Student: A proline in a surface loop stands out at this site, with several binder side chains gathered around it. The target is a bacterial histidine phosphatase family protein: MNLLLARHGNTFGPDDTPVWVGADQDLPLVPKGREQAEAVGQALASAGITPAAIVAGPLKRTAEHATIIRDIAGGGEISIDHRLREIDYGSWGGKTTEQIVETHGEAAVTAWNERGQWPDRADWQPDLSTLRRDLKLLVNDLQAQHGADDTVLLVSSNGILRFFLDLVPGAFALRARDQSLKTATGALSCIQRQGGLYQVLFWNKRPDDIDLSVLNQQTAETPA

The starting design is a 64-residue minibinder: MTYSDFNDEEKEVLWALAEKTLMGILILTEEEFAKWSKEEVEEYINLMFEHYGAEEVLEHAKRQ

Here is the predicted structure of the unmutated complex.
Amino acid sequence: MNLLLARHGNTFGPDDTPVWVGADQDLPLVPKGREQAEAVGQALASAGITPAAIVAGPLKRTAEHATIIRDIAGGGEISIDHRLREIDYGSWGGKTTEQIVETHGEAAVTAWNERGQWPDRADWQPDLSTLRRDLKLLVNDLQAQHGADDTVLLVSSNGILRFFLDLVPGAFALRARDQSLKTATGALSCIQRQGGLYQVLFWNKRPDDIDLSVLNQQTAETPA
Amino acid sequence: MTYSDFNDEEKEVLWALAEKTLMGILILTEEEFAKWSKEEVEEYINLMFEHYGAEEVLEHAKRQ
């Protein structure tokens, strides 16, 4: 099973001041964001990849991104799963990074952005343990429903997608230490399940920077 | 079980799996992976054993 992880496209126009957008701001895709979703759909179609399932977060930006991809690449009905909803950033939500730094300090913002470190006494929802459990349960449901050759498209947000690295032992900690955990708008990442083990195939790639035909290449293993 | 409990043939396939997995996580070149110490790679293999169980990891490594 290939877990193909998609971050929704851009939600800010060139004249917008970017703010932290969590679950409490249901922004639609801007035209650039729709083009980013089209590029994902075109890359899948060109590689001959039809998702066996499409699961999206409930917010407009994730549902729209998934719909555009489905309309180009196929994959049938889109399932909405609330466990893929972006974090509710509580008191950080709707604020600029400058405003959050003024209230909570630059160190807290940097620790989250670069290392995925949950802020002390965060008013975020869900809490970290619930978030991690819910994503594990979602993946368990999908691995029970899908075979080794299936590509499952998951459409979510930057805050959520990083926690899929928990599927691969040490991957979250290693990427937190050496690289940003963030994914770009319209980017793809893939975690492959084979023989009961998970591996990172690629992380944070633009659809034109990756040959998606690797998703049809099965390493020679049958699940026990 | 830990990595040291396996024979040389088993260690070879376990090492190859750890190399592939670490290179995927960190987007490493072969040159960059070669800078990892033996102790660091062995520690990672034991982390895979803790997560999946040693028998499961070995059977997967043999099929690679």

Tutor: That proline is the target's Pro169, met by the binder's Tyr44, Leu47, His51 and Tyr52. The site also includes a target helix carrying Leu174 and Arg175, and a strand region around Gln199. Residues we number above 160 are the target's; the rest are the binder's. All structures and outcomes here are model predictions, untested by experiment. Each candidate is compared with the parent sequence, the best design so far.

Student: Thr21, in the binder's first helix, hydrogen-bonds to Gln199. True or false: T21Y weakens binding.

Tutor: False, it is predicted to strengthen it. Tyr21 gives up the hydrogen bond but lies against Tyr198 and Gln199, while Ile25 picks up Val200. A broad ring probably covers this strand better. This becomes the parent sequence.

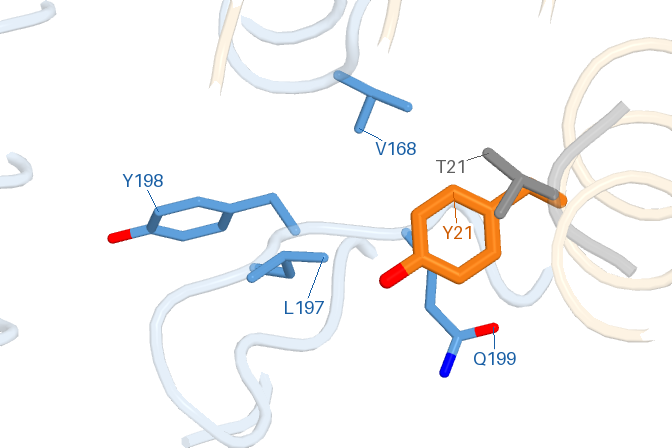
T21Y beside Val168, Leu197, Tyr198 and Gln199, with the old side chain gray, the new one orange and target residues blue. These views use one predicted model apiece and draw its polar contacts as dashes; the text follows the consensus of the predictions, so the two can differ.

Student: In the same helix, Leu22 grazes Leu174 and Gly24 grazes Val200. After L22S with G24A, how well does it bind?

Tutor: Probably far less well, and no reliable binding pose emerges. Serine might undermine the helix's packing, or alanine might crowd the target, but the two effects can't be separated. Both are dropped.

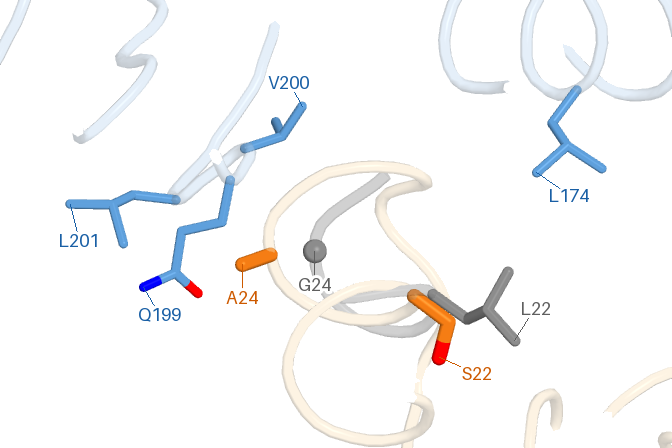
L22S and G24A overlaid on the parent's pose, near Leu174, Gln199, Val200 and Leu201.

Student: Neither Met23 in the first helix nor Glu55 in the fourth touches the target steadily. Does M23R with E55M make the binder stickier?

Tutor: Yes, stickier by prediction. Neither new residue makes steady contact either, so the interface doesn't explain it, and neither alone can take credit. Both join the parent sequence.

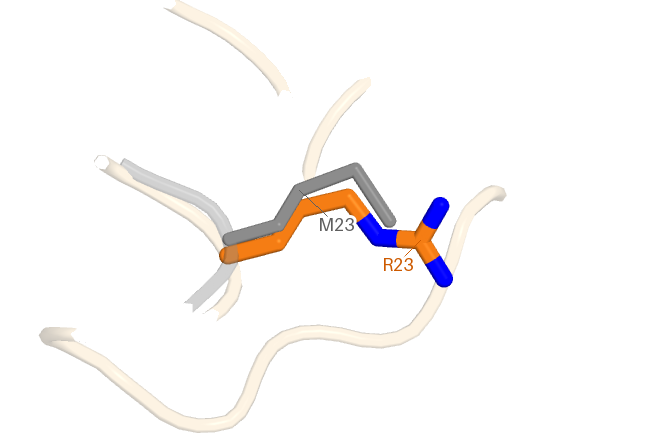
M23R, with no target residue near enough to draw.

Student: Lys20, in the first helix, brushes Gln199 and Thr219. Is K20Y a gain or a loss?

Tutor: A large predicted loss. Tyr20 rests on Gln199 and Tyr21 reaches Val168, but Ile27 leaves Lys205. Perhaps a second bulky ring shifts how the helix sits. Lys20 stays.

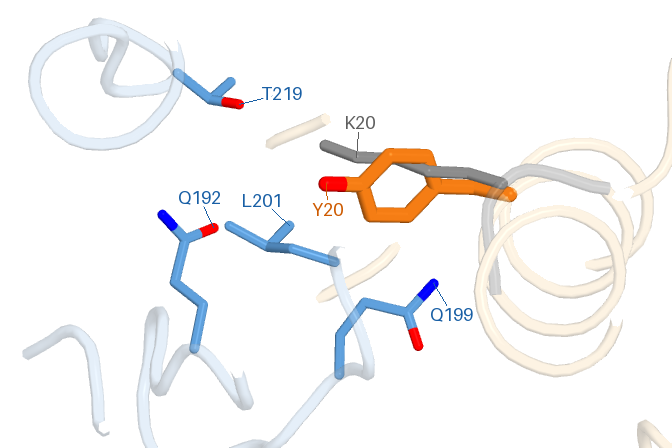
K20Y with Gln192, Gln199, Leu201 and Thr219.

Student: Tyr44, in the third helix, hydrogen-bonds to Pro169's backbone and presses against Pro169 and Leu174. True or false: Y44Q weakens binding.

Tutor: True, in the model. Gln44 keeps the hydrogen bond but loses the packing, and Leu47 also leaves Pro169. New contacts, Trp36 on Leu174 and a Glu40 salt bridge to Arg177, don't compensate. The ring's nonpolar surface seems to matter, so Tyr44 stays.

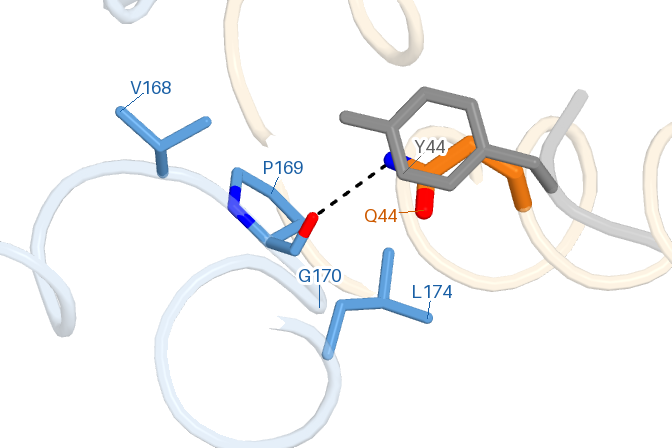
Y44Q with Val168, Pro169, Gly170 and Leu174.

Student: Leu22 only skims Leu174, and Glu56, in the fourth helix, has no steady contact. How does binding look after L22Q with E56Q?

Tutor: Probably much poorer, with no dependable pose, so neither is kept. Both candidates making position 22 polar fare badly, hinting that leucine supports the binder's fold, though each carries a second mutation.

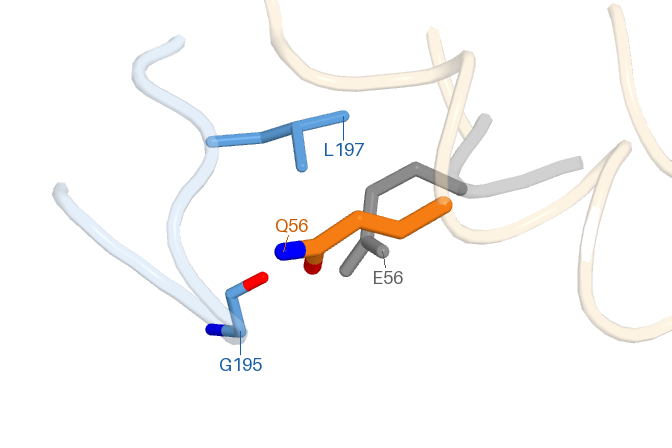
E56Q overlaid on the parent's pose, near Gly195 and Leu197.

Student: Tyr21 lies on Tyr198 and Gln199. Does Y21L make the binder stickier?

Tutor: No, it is expected to be less sticky. Leu21 holds only Gln199, and Ile27 loses Lys205. Being hydrophobic apparently isn't enough without the ring's reach. Tyr21 stays.

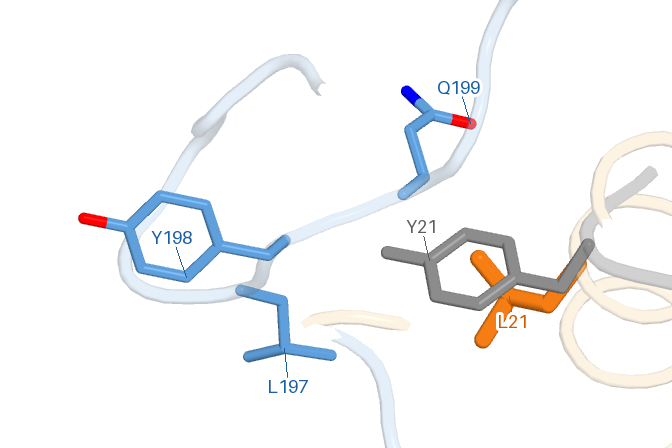
Y21L with Leu197, Tyr198 and Gln199.

Student: Arg63, in the fourth helix, lightly touches Thr219 and Glu221. Is R63Q a gain or a loss?

Tutor: Computationally a wash, so it isn't adopted. Gln63 just brushes Ala220 and Glu221, suggesting that positive charge adds little at this edge.

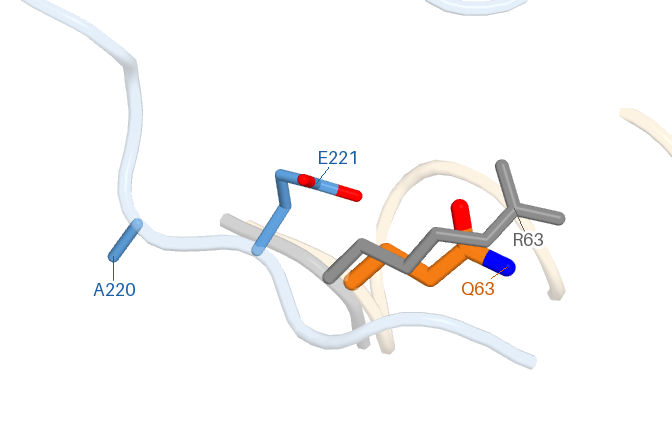
R63Q with Ala220 and Glu221.

Student: Back to Tyr21, against Tyr198 and Gln199. True or false: Y21N weakens binding.

Tutor: True, the predicted drop is large. Asn21 hardly reaches Gln199. Short and polar, it likely leaves the strand uncovered, and it is discarded.

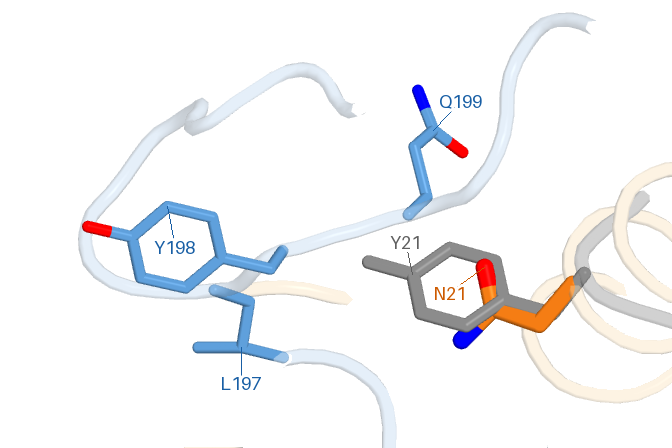
Y21N with Leu197, Tyr198 and Gln199.

Student: Ile27, in the loop after the first helix, contacts Trp203 and Lys205. After I27Q, how well does it bind?

Tutor: Probably better than before. Gln27 settles against Phe202 instead. This spot near charged Lys205 may suit a polar residue more than a branched, greasy one. I27Q enters the parent sequence.

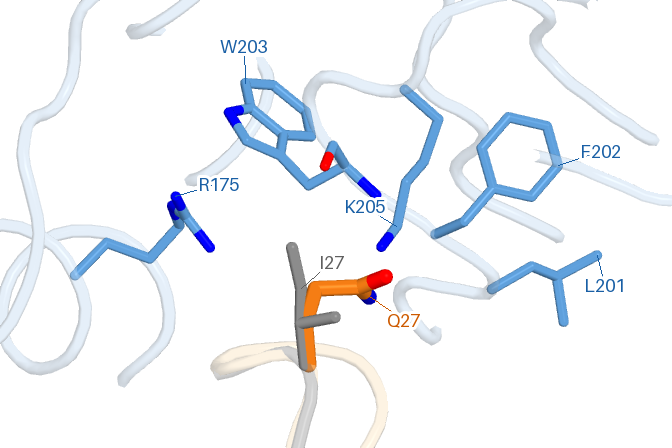
I27Q with Arg175, Leu201, Phe202, Trp203 and Lys205.

Student: Ile25, in the first helix, nestles among Val168, Ala171, Leu174 and Val200, with a backbone hydrogen bond to Arg175. His60, in the fourth, rests on Gln194 and Leu197. Does I25M with H60L make it stickier?

Tutor: No, far less sticky in the model. Met25 loses only Val168, and Leu60 keeps both partners. Tyr44 stops packing against Pro169, and Gln27 trades Phe202 for Trp203. Gln27 and Tyr52 gain hydrogen bonds to the target's backbone, to no avail. The hydrophobic patch may favor isoleucine's shape, but H60L could equally be responsible. Both are dropped.

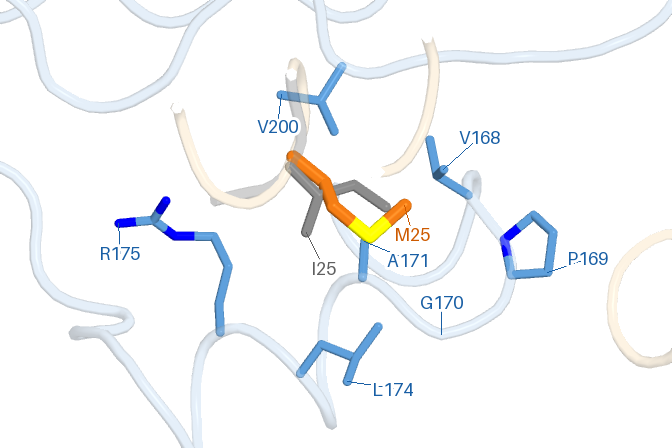
I25M with Val168, Pro169, Gly170, Ala171, Leu174, Arg175 and Val200.

Student: Glu40, in the third helix, grazes Arg177. Is E40M a gain or a loss?

Tutor: Neither, by prediction. Met40 grazes it too, while Gln27 exchanges Phe202 for a hydrogen bond to Trp203's backbone. The acid seems dispensable, but the parent sequence stands.

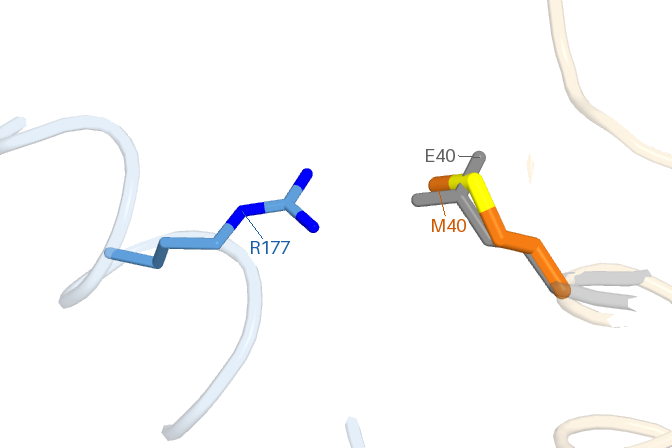
E40M with Arg177.

Student: Take Tyr21 on Tyr198 and Gln199 again. True or false: Y21F weakens binding.

Tutor: False; computed binding barely shifts. Phe21 keeps both partners and adds Leu197. Met48 reaches Pro169, Tyr52 bonds to Leu167's backbone, and Gln27 again swaps Phe202 for Trp203. Given the threonine, leucine and asparagine results, the ring appears to matter more than the hydroxyl. Tyr21 remains.

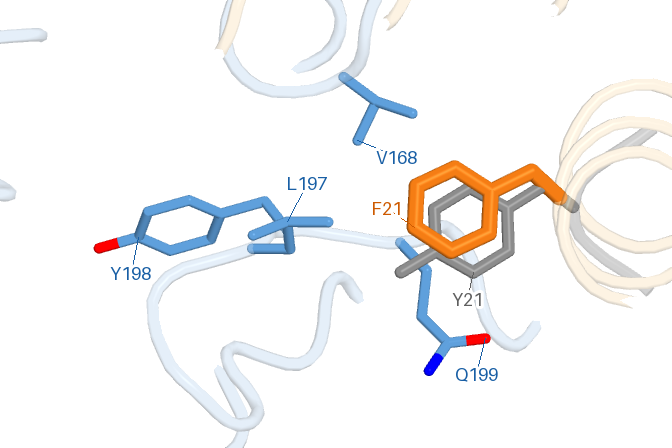
Y21F with Val168, Leu197, Tyr198 and Gln199.

Student: Gln27 leans on Phe202. After Q27D, how well does it bind?

Tutor: Probably about as well. Asp27 forms a salt bridge with Lys205 instead, but exposed charge pairs compete with water and often yield little. Gln27 stays.

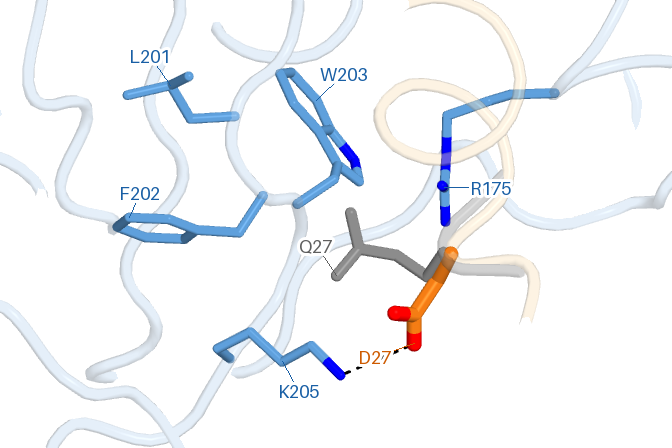
Q27D with Arg175, Leu201, Phe202, Trp203 and Lys205.

Student: Gln64, at the binder's tip, skims Gln194 and Ala220. Does Q64H make it stickier?

Tutor: No, about equally sticky in the model. His64 rests against Gln194, but a chain end is likely too mobile to benefit. It isn't kept.

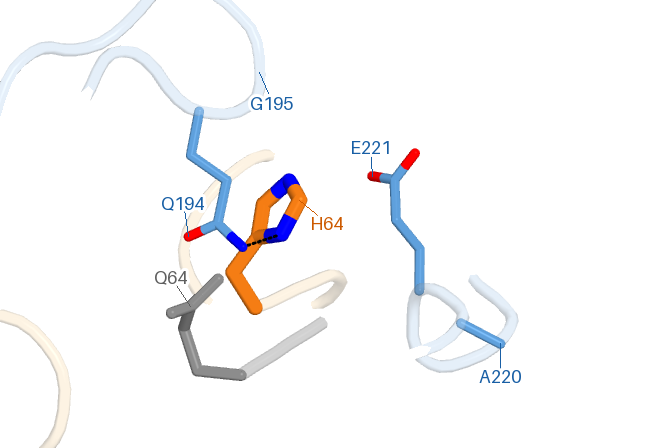
Q64H with Gln194, Gly195, Ala220 and Glu221.

Student: Leu26, closing the first helix, sits against Leu174 and Arg175. Is L26F a gain or a loss?

Tutor: A large computed loss. Phe26 keeps Leu174 but trades Arg175 for Asp178. Ile25 gains packing on Arg175 and Met48 on Pro169, while Leu47 leaves Pro169 and His60 leaves Gln194. The bigger ring may nudge the whole binder out of place. Leu26 stays.

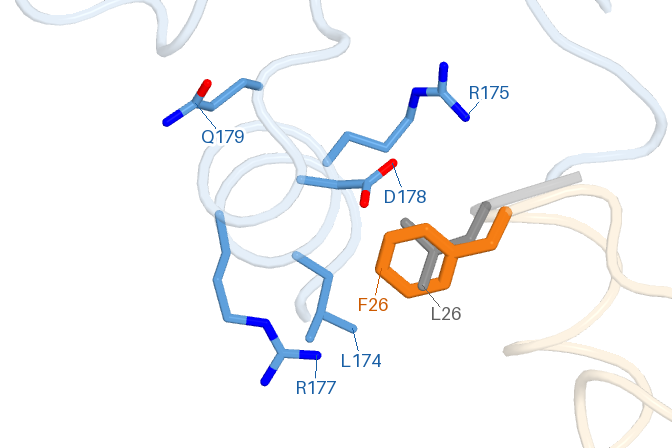
L26F with Leu174, Arg175, Arg177, Asp178 and Gln179.

Student: Consider Gln27 against Phe202 once more. True or false: Q27S weakens binding.

Tutor: False; predicted binding hardly moves, and Gln27 is retained. Ser27 only brushes Arg175, Trp203 and Lys205. Since three polar residues perform alike, the earlier gain may come from removing isoleucine rather than from any particular contact.

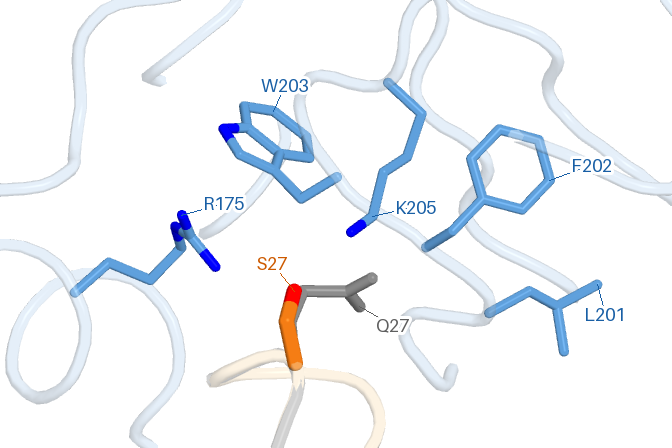
Q27S with Arg175, Leu201, Phe202, Trp203 and Lys205.

Student: Which design is best overall?

Tutor: The one carrying T21Y, M23R, I27Q and E55M, predicted to bind far better than the start, with a confidently modelled interface: MTYSDFNDEEKEVLWALAEKYLRGILQLTEEEFAKWSKEEVEEYINLMFEHYGAMEVLEHAKRQ

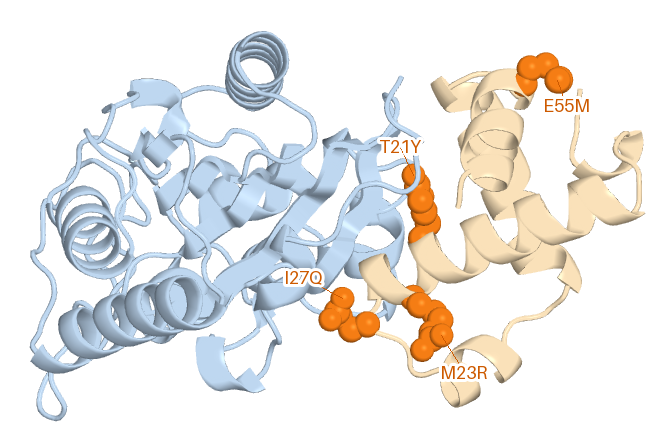
The final complex, with the target pale blue, the binder pale orange and side chains changed from the start as orange spheres.

Student: So what does this target want from a binder?

Tutor: The predictions favor an aromatic ring at binder position 21 over the target's Tyr198 and Gln199, tyrosine at 44 on Pro169, and leucine at 26 against Leu174 and Arg175. Ile25 fills the neighboring hydrophobic patch and His60 covers Gln194 and Leu197, though they are only changed together. Leu47, His51 and Tyr52, never varied, complete the grip on Pro169. Position 27 does best with a polar side chain, while the mutations at 40, 63 and 64 matter little. Arg23 and Met55 help as a pair, for unclear reasons.

The predictions argue against tyrosine at 20, phenylalanine at 26, losing the rings at 21 or 44 and, less certainly, a polar residue at 22.